The target was a Uma2 family endonuclease from Chloroflexota, possibly a single domain of the full protein.

Target sequence: MAEITWDLLIAADEAGIKLEIVNGLTTWETFPAARHQKAVYRIQQTIHRIEQSIKPGTNDSSCGCYHYADIYIRFPDGSFKRPDISVYCQDLEDSDEATSEIPEAVIEVVSKGYEAKDAEPSRLFYLSQGVKDVIVYDPVTQAVSHTRRSGTKRLVSPVTILLECGCQAIV

Starting binder, a 114-residue nanobody: QVQLQESGGGLVQAGGSLRLSCAASGSVSSFSSVGWYRQAPGKQREFVAISIGQFNLYAGSVKGRFTISRDNAKNTVYLQMNSLEPEDTAVYYCNVELAGQQYWGQGTQVTVSA

Folding the sequences together gives this model.
Amino acid sequence: MAEITWDLLIAADEAGIKLEIVNGLTTWETFPAARHQKAVYRIQQTIHRIEQSIKPGTNDSSCGCYHYADIYIRFPDGSFKRPDISVYCQDLEDSDEATSEIPEAVIEVVSKGYEAKDAEPSRLFYLSQGVKDVIVYDPVTQAVSHTRRSGTKRLVSPVTILLECGCQAIV
Amino acid sequence: QVQLQESGGGLVQAGGSLRLSCAASGSVSSFSSVGWYRQAPGKQREFVAISIGQFNLYAGSVKGRFTISRDNAKNTVYLQMNSLEPEDTAVYYCNVELAGQQYWGQGTQVTVSA
């Protein structure tokens, strides 16, 4: 099933379509606009390790705060997502295929035609798969939501977000 | 609930053509996606063609030979298969997505002889 799904995602990418599959259900969007891409670039430039984040009892638990734009992630339930930004503590291996490594955090930037309420299924999905922090930013309204297992905070950009893994981002 | 019924399969010689049909109990224009998949004996089901929004997507092995289309008046999805090869032999399944749910047909057999 995963191999068959990957062929579909490749065909969509060749057609210029971002296709995601969750529980066998498809969602799609066309190419991004400049506003979206500027937001992604700006946010990525701010991602770094919090130097004062000291974790007692650990020898090598510091997070490298690696981040990637627009890569496919294969989740344990067989779903595929392609978040705008994914944050990892360890660098990913080079590969031409989707990573199976679960990110510490994802940051999604809303595109025209996608409202904040349409992002709730994605937030719940990411948390269910082990992602610790899910951030959704709307560059038109400047609204930011930060979701963890404990709940969702509603914020306004620009805002500094502290991630559970020990990294920070300015959204 | 959406019920799907495929038809149009059969035996054909290499180089020939077939048109598969998928009759739907719901309105075809309401489906967020419609598609065709196939499964040969002993192999995993594979993607053949899908219509999403204004786009038709095809697996590399069928691109240029197969065409997916819809007829909204007849609530039917089609797969036109040209220049058939023995490797196209499989059970072909119709798939649709409506309101967050997937529906599958029972399949129709296509056999391409050398």
């Amino acid at each position: 099933m995963a191999e068959i799904t990957w062929d579909l995602l490749i065909a969509a990418d060749e057609a210029g379509i971002k296709l995601e599959i969750v529980n066998g259900l498809t969602t799609w969007e066309t190419f991004p606009a400049a506003r979206h891409q500027k937001a992604v670039y700006r946010i990525q430039q701010t991602i770094h390790r919090i130097e004062q984040s000291i974790k007692p009892g650990t020898n090598d638990s510091s997070c490298g705060c690696y981040h990637y734009a627009d890569i496919y992630i294969r989740f344990p339930d067989g779903s595929f997502k392609r978040p705008d930004i994914s944050v990892y503590c360890q660098d990913l291996e080079d590969s031409d295929e989707a990573t199976s490594e679960i990110p510490e955090a994802v940051i999604e930037v809303v595109s025209k035609g996608y409202e904040a309420k349409d992002a709730e299924p994605s937030r719940l999905f990411y948390l269910s798969q082990g992602v610790k922090d899910v951030i959704v930013y709307d560059p038109v309204t400047q609204a930011v939501s930060h979701t963890r297992r404990s709940g969702t905070k509603r914020l306004v950009s620009p805002v500094t977000i502290l991630l559970e893994c020990g990294c920070q981002a300015i959204v | 609930q959406v019920q799907l019924q495929e038809s149009g399969g059969g035996l054909v010689q290499a180089g020939g053509s077939l048109r598969l049909s998928c009759a739907a109990s719901g309105s075809v224009s309401s489906f967020s996606s419609v598609g065709w998949y196939r499964q040969a004996p002993g192999k995993q089901r594979e993607f053949v063609a899908i219509s999403i929004g204004q786009f038709n997507l095809y697996a590399g092995s069928v691109k240029g030979r197969f065409t997916i289309s819809r007829d909204n008046a007849k609530n039917t999805v089609y797969l036109q298969m040209n220049s058939l090869e023995p490797e196209d032999t499989a059970v072909y399944y119709c798939n649709v997505e409506l309101a967050g749910q997937q529906y599958w047909g029972q399949g129709t057999q296509v056999t391409v002889s050398a």

The site lay near the target's N-terminus and was largely hydrophobic. It took in helical residues I4, D7, L8, A11, A12 and A15, strand residues L19, L25, T26 and W28, and loop residues M1, I17, G24 and T30. Numbering is sequential along each chain and follows no antibody scheme. All structures were computed rather than measured, so every binding effect is a prediction.

## Mutant 1: G53L, L57K

With G53L and L57K, predicted binding went sharply downward. Binder G53 had grazed target W28, and binder L57 had rested on target A11 and A12. The mutant could not be placed reliably on the target. A charge against those alanines may have been costly, as may bulk in place of glycine, but the effects could not be separated. The starting design was kept.

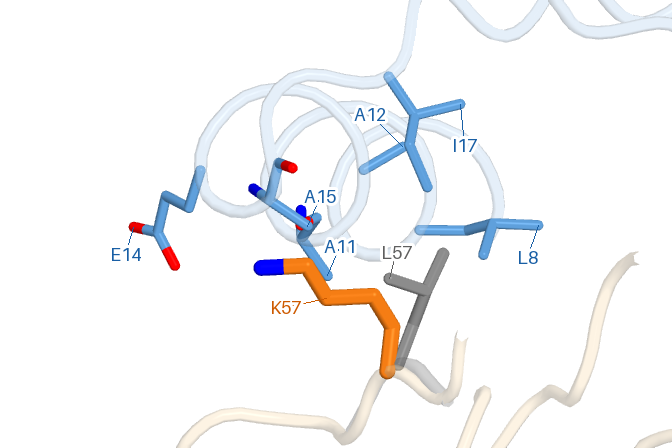
L57K laid onto the earlier pose near target L8, A11, A12 and E14, with the old side chain gray, the new one orange and target residues blue. The close-ups each come from a single predicted structure, whose polar contacts are dashed; some don't hold up in repeat predictions, and the text doesn't count them.

## Mutant 2: S29A, I52L

After S29A and I52L, predicted binding improved. Binder position 29, in CDR1, made no lasting contact as either residue. In CDR2, L52 lay against target W28 as isoleucine had, while binder E97 gained packing against target T26. Leucine's shape may have fitted better beside the tryptophan, though an indirect contribution from S29A remained possible. Both swaps were carried forward.

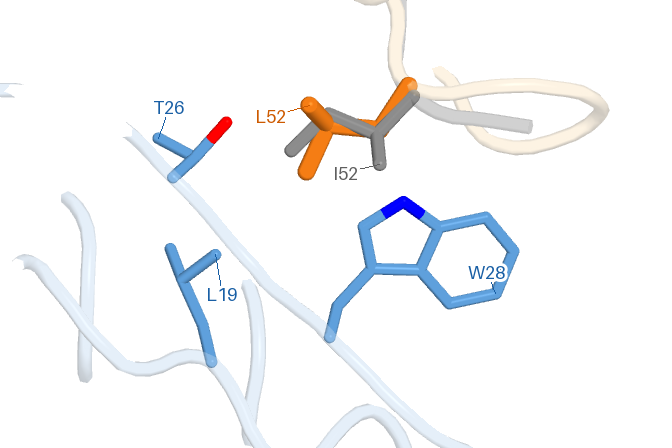
I52L beside target L19, T26 and W28.

## Mutant 3: S33T, G100N

The S33T and G100N mutant had a tighter modelled grip than the best design so far. Binder S33 had only brushed target T26, whereas T33 hydrogen-bonded to it. Binder position 100, in CDR3, stayed at the fringe of target L25. The new bond was the likelier explanation, with threonine's methyl perhaps helping to orient its hydroxyl. Both swaps were kept.

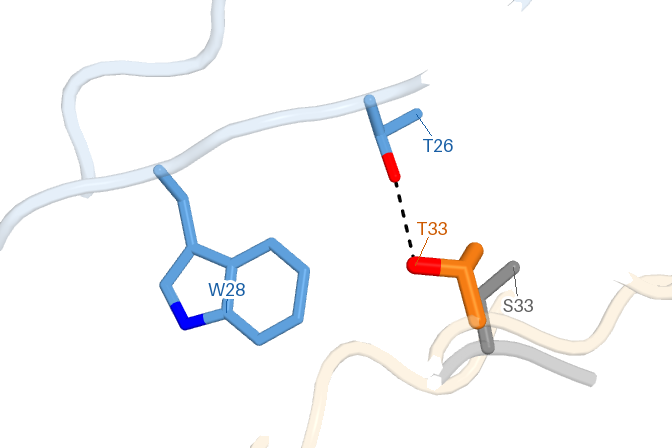
S33T beside target T26 and W28.

## Mutant 4: Q54I, F55V

As for Q54I and F55V, the mutant was predicted to bind about as well as the best design so far. Binder Q54 had lacked a steady partner, and I54 reached target W28. Shrinking binder F55 to valine preserved contact with target I17 but gave up T30. The gain and loss may have cancelled. Neither swap was kept.

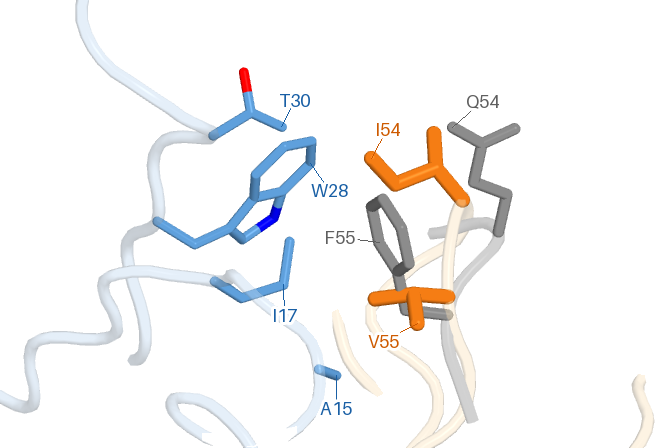
F55V and Q54I near target I17, W28 and T30.

## Mutant 5: I50V, N100G, Q102A

Placed in the best design so far, I50V, N100G and Q102A seemed favorable to predicted binding. Binder V50 still sat against target L8, which binder L57 now reached too. Restoring binder G100 left the marginal contact with target L25 unchanged. Binder A102 lost glutamine's hydrogen bond to the target G24 backbone and only skimmed G24 and L25. The smaller valine may have let CDR2 settle against the helix, although no swap was tested alone. All three were carried forward.

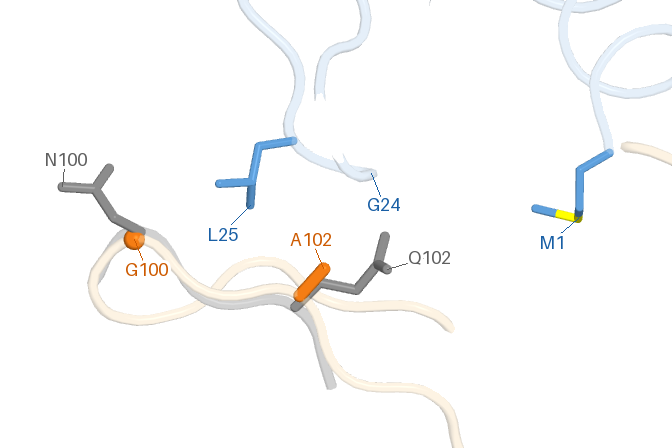
Q102A and N100G near target M1, G24 and L25.

## Mutant 6: L52Y, E97Y, G100L

Together, L52Y, E97Y and G100L amounted to a large downgrade in predicted binding. Binder L52 had nestled against target I17 and W28, while binder G100 hardly met target L25. Binder E97 had lain along target L25 and T26, hydrogen-bonding to the backbone and side chain of T26. No dependable binding mode emerged for the mutant. The tyrosines plausibly crowded the hydrophobic patch and disrupted those bonds. The swaps were dropped.

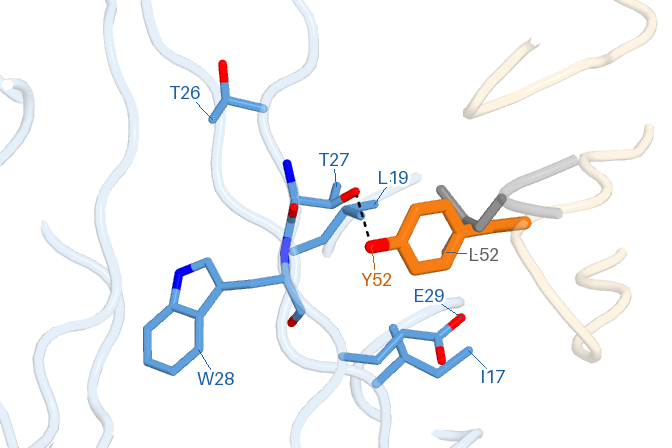
L52Y among target I17, L19, T26 and W28.

## Mutant 7: T33L, F55L

For T33L and F55L, computed binding moved steeply downward. Binder L33 touched target T26 but had no hydroxyl to bond with it. Binder L55 kept target I17 and traded W28 for A15. Although binder S32 picked up W28, binder L52 lost target I17 and binder L57 lost target L8. The missing bond and weakened CDR2 packing probably outweighed the additions. Neither swap was kept.

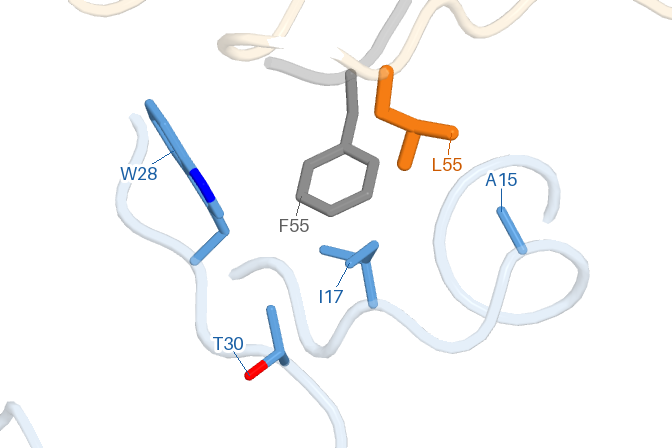
F55L near target A15, I17 and W28.

## Mutant 8: A29S, T33S, F55Y

After A29S, T33S and F55Y, predicted binding deteriorated. Binder position 29 still had no steady contact, and binder S33 lost the hydrogen bond to target T26, consistent with mutant 3. Binder Y55 held target I17 but shifted from W28 to T30, and binder L52 lost I17. Either the lost bond or the rearranged packing could have been responsible. The best design so far stood.

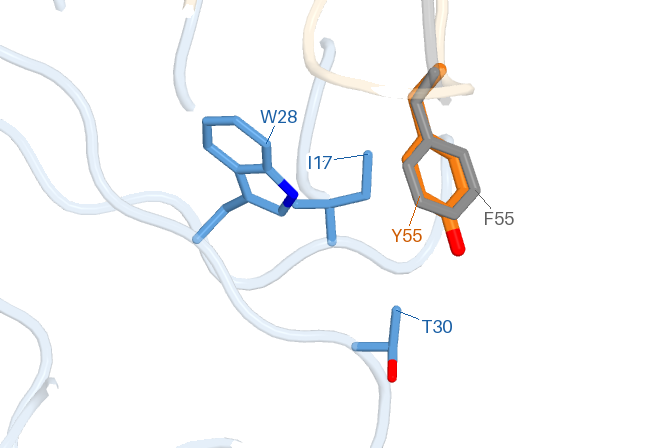
F55Y beside target I17, W28 and T30.

## Mutant 9: L57A, Y58K, G100N

With L57A, Y58K and G100N, the modelled grip was far looser than before. Binder L57 had spanned target L8, A11 and A12, whereas alanine reached only A11. Binder positions 58 and 100 remained peripheral to target A11 and L25, respectively. Since G100N had been tolerated in mutant 3, reduced coverage of the helix looked the likelier cause, though the lysine may have contributed. None was kept.

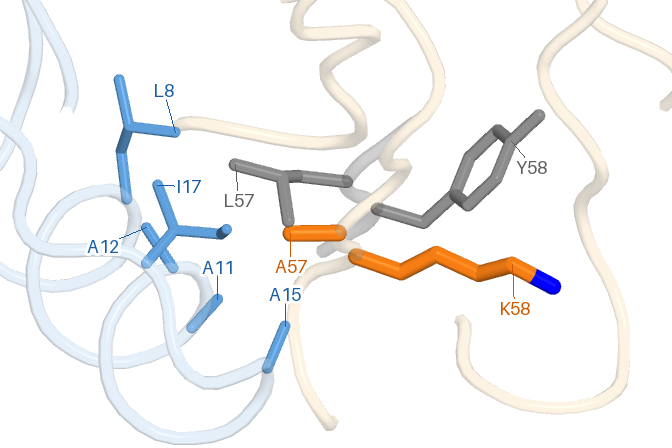
L57A and Y58K near target L8, A11 and A12.

## Mutant 10: L52M, G100I

As for L52M and G100I, the mutant was predicted to bind more loosely. Binder M52 retained target W28 but met L19 instead of I17, and binder I100 still only grazed target L25. Binder F55 lost target W28, and binder L57 lost target L8. The longer methionine may have unsettled its CDR2 neighbors. Both swaps were dropped.

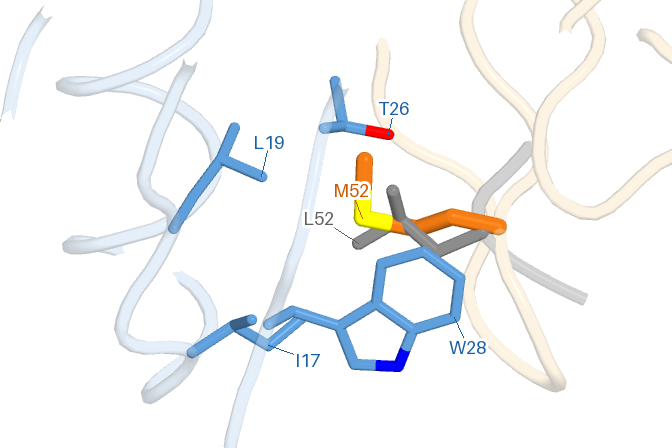
L52M among target I17, L19 and W28.

## Mutant 11: L52R, F55I, E97D

Added to the best design so far, L52R, F55I and E97D seemed strongly unfavorable to predicted binding. Binder L52 and F55 had shared target I17 and W28, and binder E97 had bonded to target T26. The mutant's placement was too uncertain to read new contacts. Arginine likely suited the hydrophobic patch poorly, and aspartate may have been too short to reach T26. Nothing was carried forward.

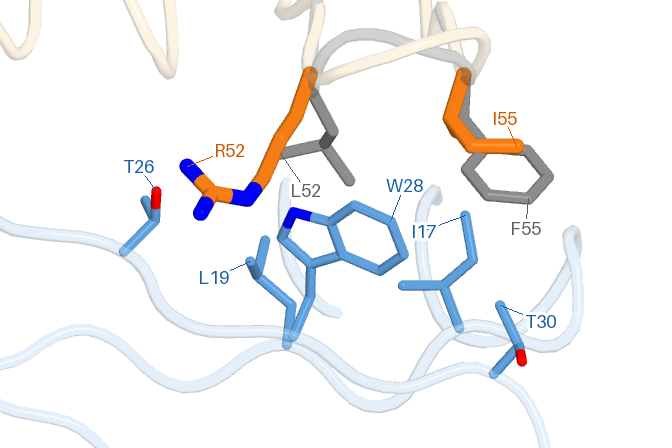
L52R and F55I laid onto the earlier pose near target I17, L19, W28 and T30.

## Mutant 12: L52M, E97L

The pair L52M and E97L was a major downgrade to expected binding. The model no longer settled on a credible complex. Mutant 10 had kept a pose with L52M, so suspicion fell on binder L97, whose side chain could not replace glutamate's hydrogen bonds to target T26. Neither swap was kept.

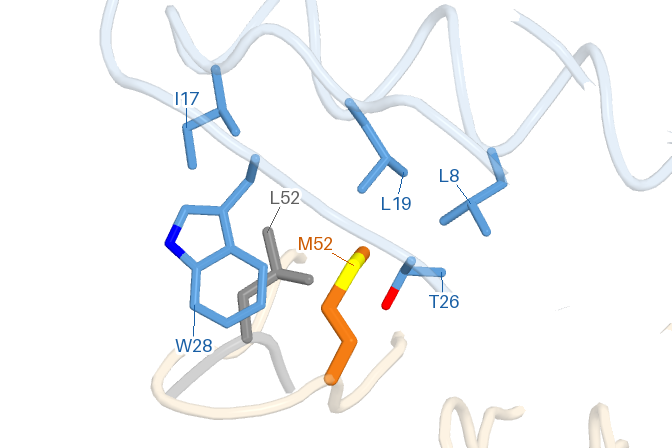
L52M near target L8, I17, L19 and W28.

## Mutant 13: T33Q, L52F

With T33Q and L52F, predicted binding fell a long way. Yet binder Q33 kept a hydrogen bond to target T26 and added packing there, and binder F52 added target L19 to I17 and W28. The contacts did not explain the result, though the larger side chains may have strained the fit. Both swaps were dropped.

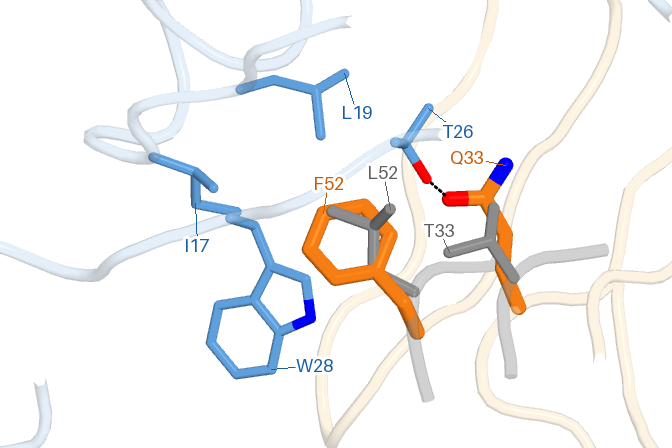
L52F and T33Q beside target I17, L19, T26 and W28.

## Mutant 14: T33Y, F55Y

Following T33Y and F55Y, computed binding weakened. Binder Y33 leaned on target T26 without threonine's hydrogen bond. Binder Y55 again exchanged target W28 for T30, and binder L57 lost target L8. As in mutant 8, the lost bond and the shifted ring were both plausible causes. Neither swap was kept.

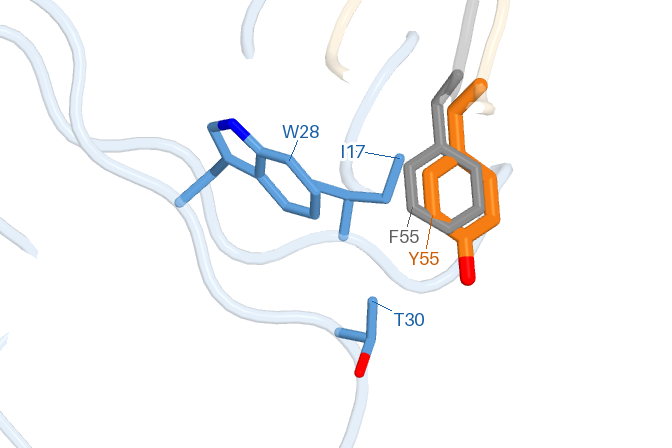
F55Y near target I17, W28 and T30.

## Mutant 15: E97H, Q101L

The E97H and Q101L mutant had a much looser predicted grip. No trustworthy pose remained. Binder Q101 had scarcely touched target L25, so losing the bonds from binder E97 to target T26 was the more likely cause. Histidine is polar, but differs from glutamate in shape and charge. Both swaps were dropped.

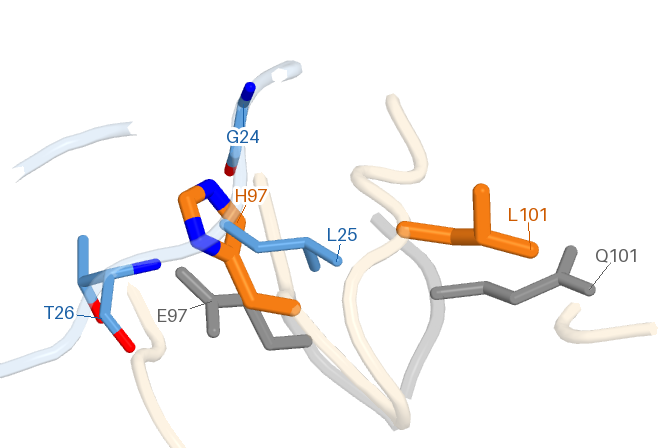
E97H and Q101L laid onto the earlier pose near target G24, L25 and T26.

## The overall best design

Mutant 5 was the overall best, carrying S29A, S33T, I50V, I52L and Q102A. It was predicted to bind far better than the start, with moderate confidence in its modelled interface.

Final sequence: QVQLQESGGGLVQAGGSLRLSCAASGSVASFSTVGWYRQAPGKQREFVAVSLGQFNLYAGSVKGRFTISRDNAKNTVYLQMNSLEPEDTAVYYCNVELAGQAYWGQGTQVTVSA

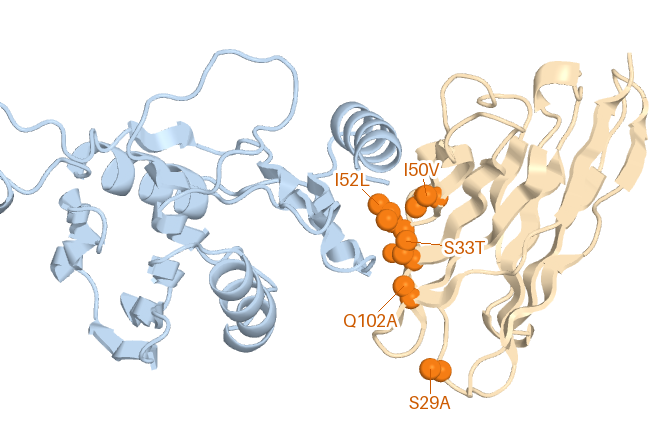
The final complex, with the target pale blue, the binder pale orange and side chains that differ from the start as orange spheres.

At target T26, the predictions favored hydrogen-bonding partners: glutamate at binder position 97 and threonine at 33. Around them they favored fitted hydrophobic packing, with binder L52 and F55 on target I17 and W28, binder V50 on target L8, and binder L57 across target L8, A11 and A12. Binder Q54 also met target W28 in the final model. The binder's framework completed the interface, with Y37 and R45 on target I4, F47 on target D7, L8 and A11, and W104 on target M1.

Because swaps always came in groups, these preferences remained inferences. The predictions argued most consistently against replacing binder E97, since every such mutant lost a reliable pose. They also disfavored binders with longer, aromatic or charged residues at 52, alanine or lysine at 57, or any tested replacement of T33. Preserving the hydrogen bonds and the snug CDR2 packing appeared to matter more than adding contacts.